# Designing a nanobody against TatB

The target is the bacterial preprotein translocase subunit TatB, possibly a single domain of it.

Target sequence: MDSSVVDTRGLSCPQPVIKTINEIKKGEKKEITVLVDSDTARENISRALDAQGWKVLDVQPEDSGYKIKIGKK

Starting nanobody, numbered sequentially: QVQLVESGGGLVQAGGSLRLSCAASGSISSIDFMGWYRQAPGKERELVAAIDTADGKPYYADSVKGRFTISRDNAKNTVYLQMNSLKPEDTAVYYCAAFSLRLGELYWGQGTQVTVSS

All structures and binding outcomes here are computed predictions, not measurements.

## The binder's CDR1 and CDR2 face

Trial 1 makes F33M in CDR1. With this variant, binding is expected to fall far below that of the starting design, the current lead. Binder Phe33 rests against target Pro14 and Asn44, whereas the Met33 variant has no reliable pose. A flexible chain probably substitutes poorly for a flat ring.

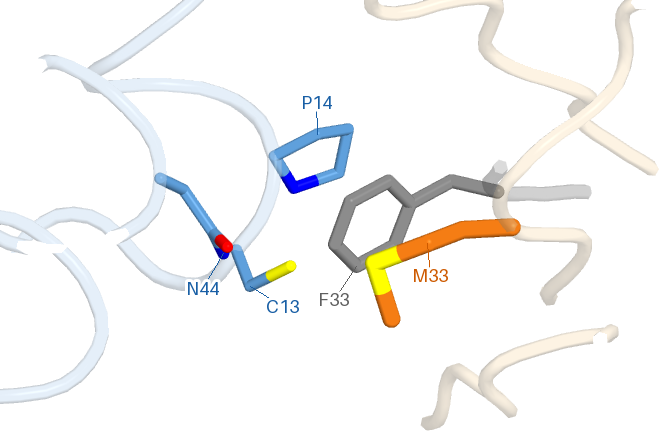
F33M near target Cys13, Pro14 and Asn44, with the old side chain gray, the new one orange and target residues blue. Dashes in these pictures mark polar contacts in a single prediction; the description keeps to bonds found in a majority of the models.

Trial 2 combines A50R and Y59G in CDR2 with F99Y in CDR3. With these in place, predicted binding is far worse. In the current lead, Ala50 grazes target Cys13 and Pro14, Tyr59 lies against Cys13, and Phe99 meets Val17 and Ile18. The variant cannot be placed confidently, and no single edit can be blamed.

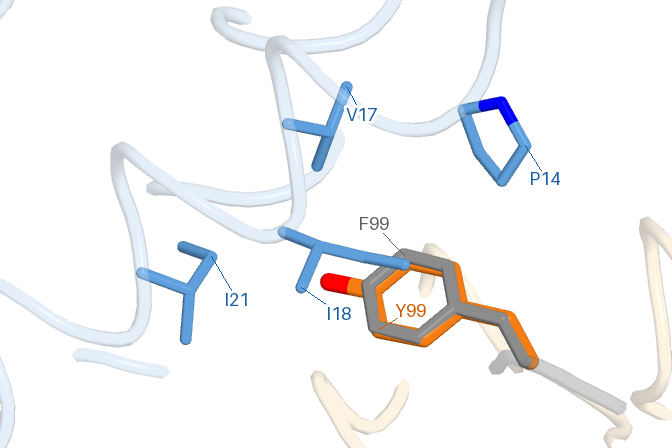
F99Y beside target Pro14, Val17, Ile18 and Ile21.

Trial 3 swaps in Y59G alone, leaving a much weaker predicted binder. Glycine loses the tyrosine's contact with target Cys13. Binder Phe33 now reaches that cysteine, but apparently cannot make up for the missing ring.

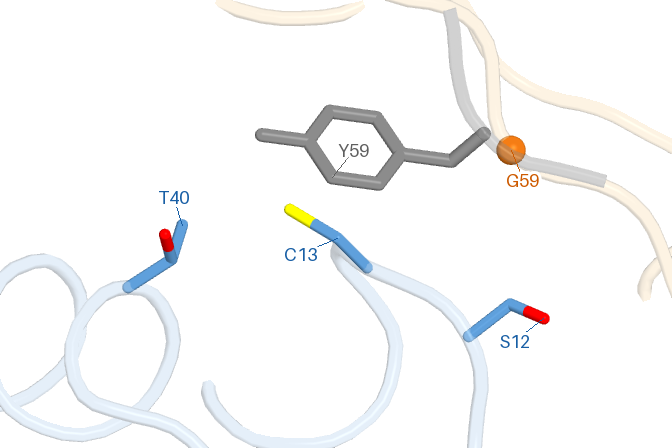
Y59G beside target Ser12, Cys13 and Thr40.

Trial 4 puts D55A in CDR2: predicted binding is about level with the current lead. Neither aspartate nor alanine makes steady contact with the target, which may explain why the charge matters little. Asp55 stays.

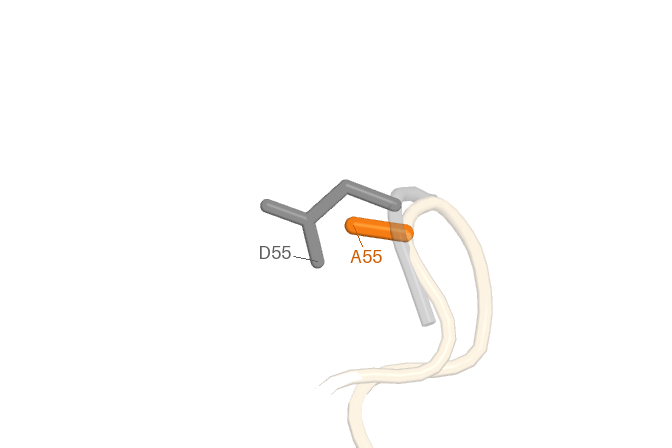
D55A, with no target residue close enough to draw.

## CDR3 and the target helices

Trial 5 applies M34L and G104A, and binding should strengthen. Binder position 34 has no steady target contact with either residue. Ala104 keeps glycine's backbone hydrogen bond to target Lys25 and adds packing against Ile21 and Gln52, while binder Phe33 gains Cys13. The added methyl plausibly fills a small gap, though the edits are not tested separately. Both enter the current lead.

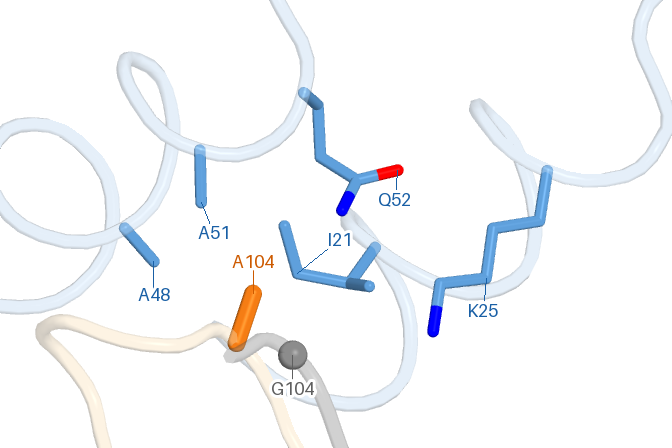
G104A among target Ile21, Lys25, Ala48, Ala51 and Gln52.

Trial 6 compares R102F, L103W and A104V together with the current lead, and predicted binding is far worse. Phe102 only brushes target Ala51, as arginine does, and Trp103 loses leucine's marginal contact there. Val104 keeps Ile21 but gives up Gln52 and the Lys25 hydrogen bond, and binder Leu101 loses target Arg47. The added bulk may displace the loop.

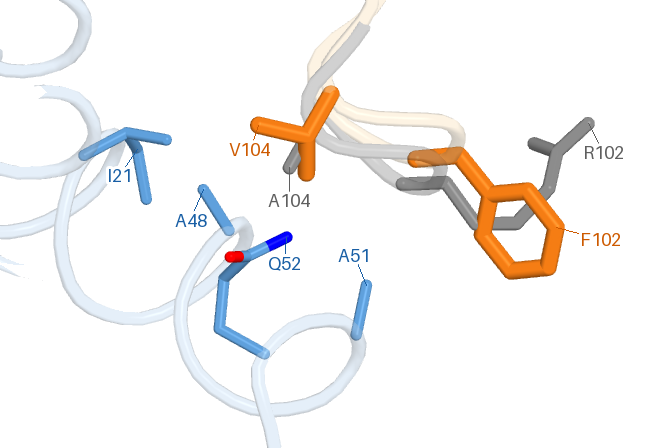
A104V and R102F near target Ile21, Ala48, Ala51 and Gln52.

## Around the target's Ser12–Pro14 loop

Trial 7 repeats D55A on the updated lead, and binding is expected to stay about level. Again, neither side chain steadily touches the target, and Asp55 is retained.

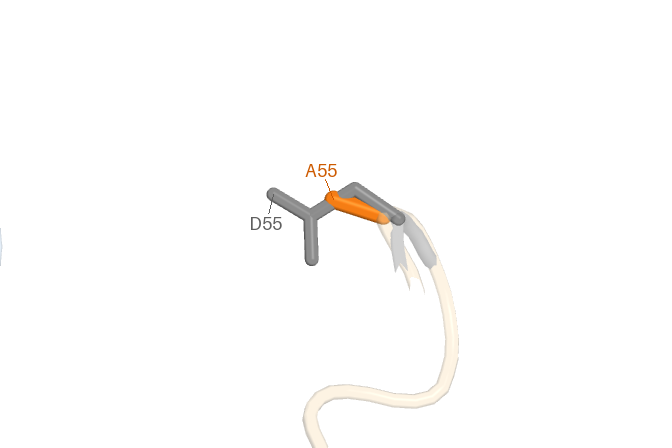
D55A, with no target residue near enough to show.

Trial 8 makes A50L. With it in place, the target is predicted to be engaged far less well. Binder Ala50 sits just at the edge of target Cys13 and Pro14, and the leucine variant has no dependable pose. A light contact need not mean spare room: leucine may crowd this loop.

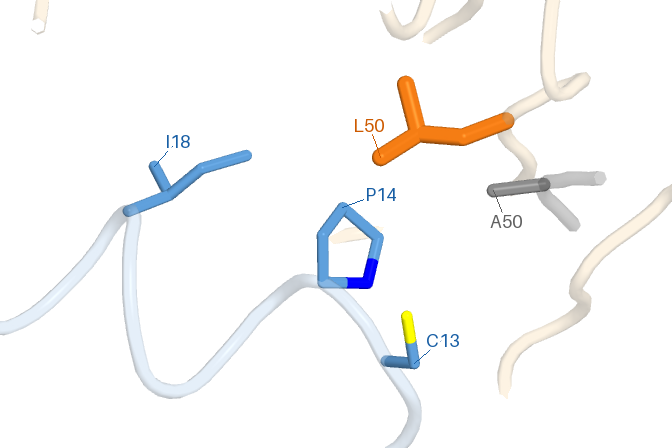
A50L beside target Cys13, Pro14 and Ile18.

Trial 9 swaps in F33W and Y59H, giving a much weaker predicted binder. His59 still meets target Cys13, but Trp33 keeps only Pro14, losing Cys13 and Asn44. The binder's framework suffers too: Tyr37 stops packing against target Gln15, and Leu47 and the Tyr60 backbone both let go of Ser12. Together, the different ring sizes seem to unseat this face.

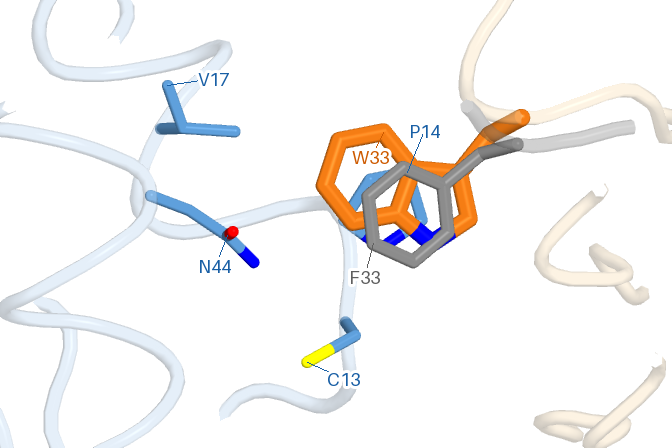
F33W near target Cys13, Pro14, Val17 and Asn44.

Trial 10 pairs F33L with Y59F: predicted binding is sharply down. In the current lead, Phe33 covers target Cys13, Pro14 and Asn44, and Tyr59 shares Cys13. The variant yields no trustworthy pose, which could reflect the lost ring at 33, the lost hydroxyl at 59, or both.

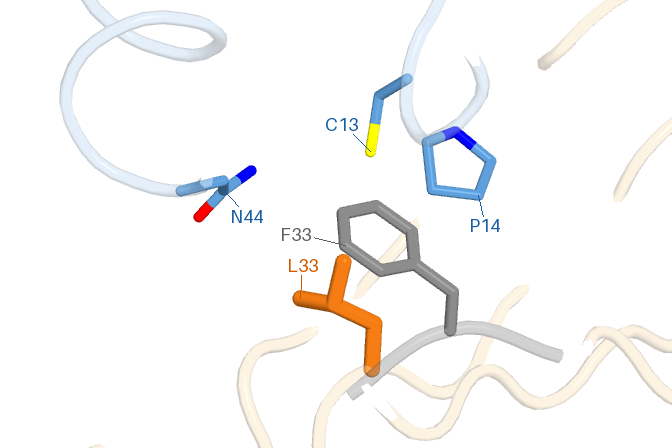
F33L beside target Cys13, Pro14 and Asn44.

Trial 11 applies F99L in CDR3, and binding should strengthen. Phe99 lies against target Val17 and Ile18, while Leu99 keeps Ile18 and trades Val17 for Pro14. Binder Phe33 loses Cys13. The smaller, branched side chain presumably fits this nonpolar patch better, and it joins the current lead.

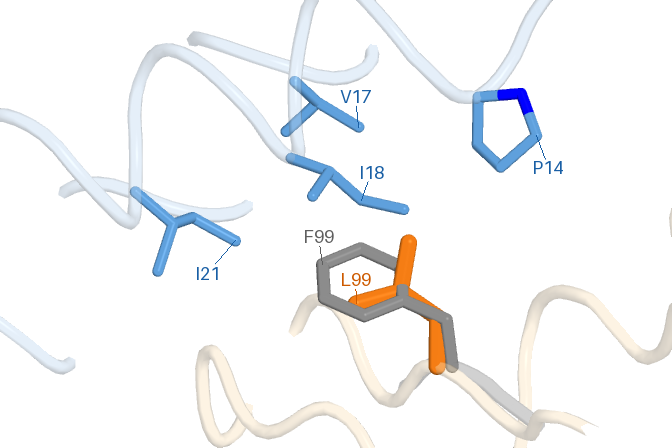
F99L among target Pro14, Val17, Ile18 and Ile21.

Trial 12 sets Y59K against the current lead, and predicted binding comes out far worse. Tyrosine covers target Cys13, whereas the lysine variant has no convincing pose. A flexible, charged chain likely offers the cysteine a poor packing surface.

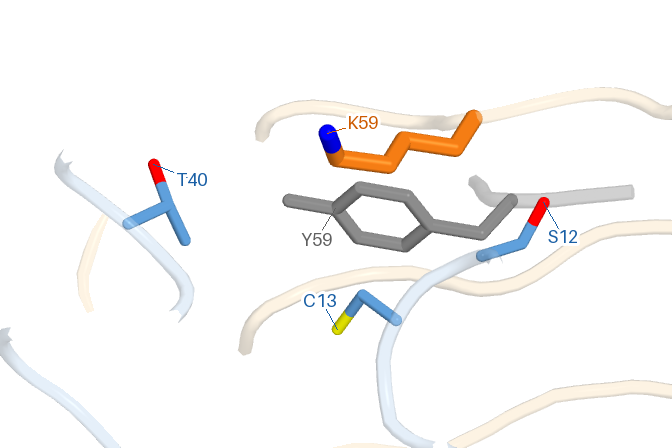
Y59K near target Ser12, Cys13 and Thr40.

## CDR1 and neighboring contacts

Trial 13 introduces I28T and L34E in CDR1, and binding is expected to remain about level. Neither position steadily contacts the target, before or after. Binder Leu47 loses target Ser12 and Pro14, and the contacts do not explain why this costs so little. Neither edit is kept.

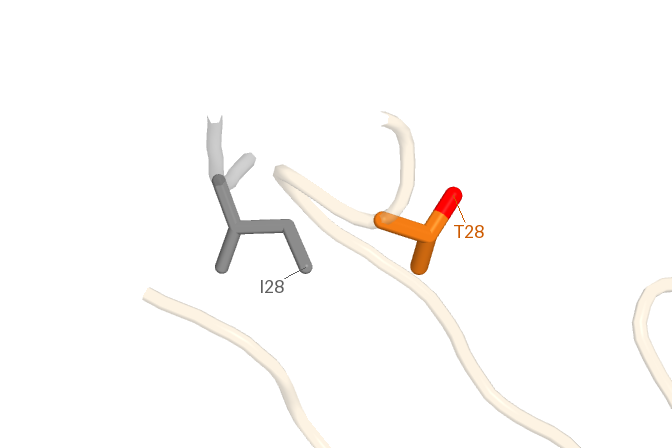
I28T, with the old binder laid onto the new pose and no target residue close enough to draw.

Trial 14 combines A50L, Y59F and L103H. With these in place, predicted binding is far poorer. In the current lead, Ala50 now rests on target Pro14, Tyr59 on Cys13, and Leu103 skims Ala51 and Gln52. No reliable pose emerges. A50L is harmful alone in trial 8 and may suffice here, so the other edits cannot be judged.

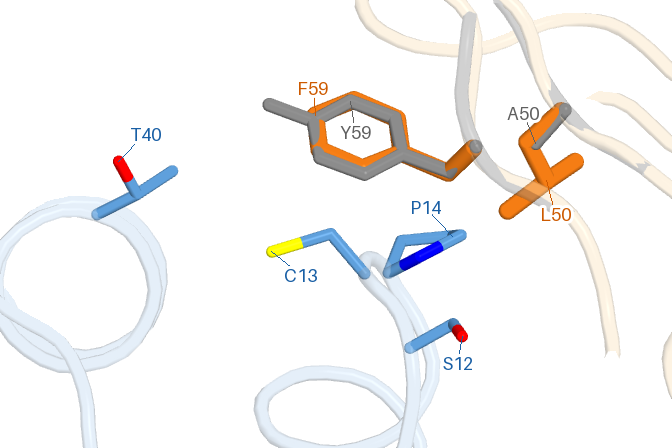
Y59F and A50L near target Ser12, Cys13, Pro14 and Thr40, with the variant laid onto the earlier design's pose.

Trial 15 swaps in I28T, S30I and F33Y, producing a stronger predicted binder. Binder positions 28 and 30 remain without steady target contact. Tyr33 preserves phenylalanine's packing on target Pro14 and Asn44, adds Cys13, and hydrogen-bonds to Asn44, although binder Leu47 loses Pro14. A ring with a polar tip suits this mixed surface and is the likeliest cause, but it is not isolated. All three edits enter the current lead.

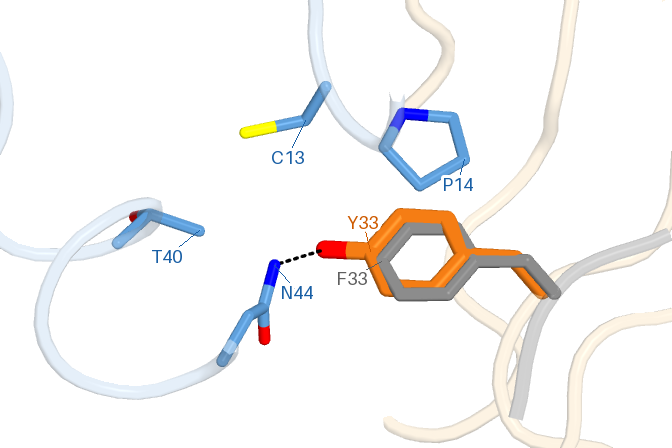
F33Y beside target Cys13, Pro14, Thr40 and Asn44.

Trial 16 puts Y33R and L106P on the binder: predicted binding is far below the current lead. The edits remove the tyrosine bridging target Cys13, Pro14 and Asn44 and the leucine against Ile18, leaving no credible pose. Arginine may pack poorly, proline may distort CDR3, or both.

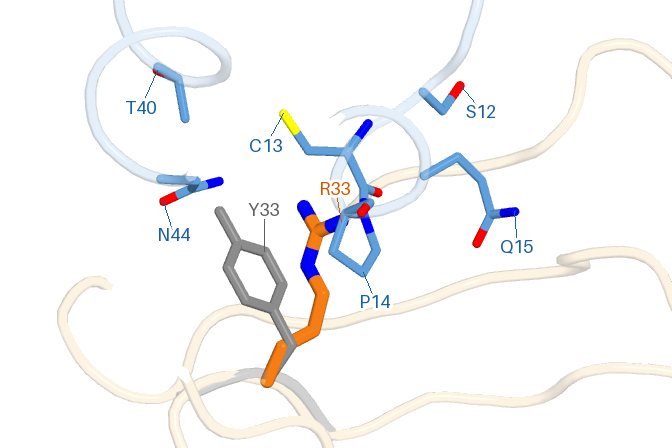
Y33R near target Ser12, Cys13, Pro14, Gln15, Thr40 and Asn44, with the variant laid onto the earlier design's pose.

## What TatB wants from a binder

The best design comes from trial 15 and carries I28T, S30I, F33Y, M34L, F99L and G104A. It has a confidently modelled interface and is predicted to bind far better than the start.

Final sequence: QVQLVESGGGLVQAGGSLRLSCAASGSTSIIDYLGWYRQAPGKERELVAAIDTADGKPYYADSVKGRFTISRDNAKNTVYLQMNSLKPEDTAVYYCAALSLRLAELYWGQGTQVTVSS

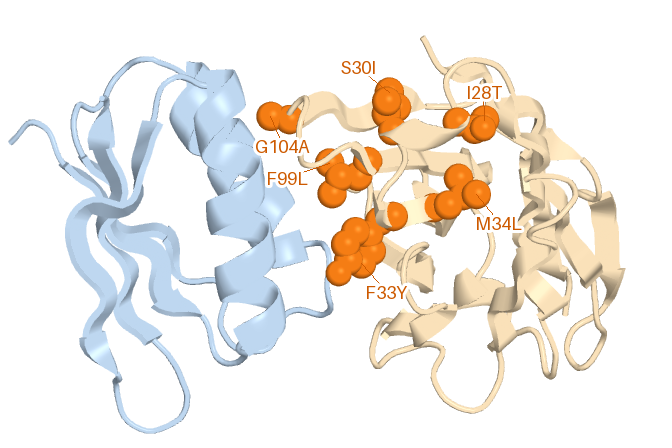
The final complex, with the target pale blue, the binder pale orange and side chains that differ from the start as orange spheres.

Around target Cys13 and Pro14, the predictions favor tyrosines at binder positions 33 and 59 and a small alanine at 50, with Tyr33 also hydrogen-bonding to target Asn44. Along the helices, they favor leucine at 99, against target Pro14 and Ile18, and alanine at 104, against Ile21 and Gln52 with its backbone bonded to Lys25.

Other modelled contacts are never tested individually. Binder Asp32 and Glu105 form salt bridges with target Arg47 and Lys25, respectively. Binder Leu101 packs against target Val17, Asn44 and Arg47, and Leu106 against Ile18. The framework's Tyr37, Leu47 and Tyr60 hold target Ser12 and Gln15.

The predictions argue against removing the ring at 33 or 59, enlarging position 50, or adding bulk across 102–104 at once. Binder positions 28, 34 and 55, which lack steady target contact, appear more forgiving.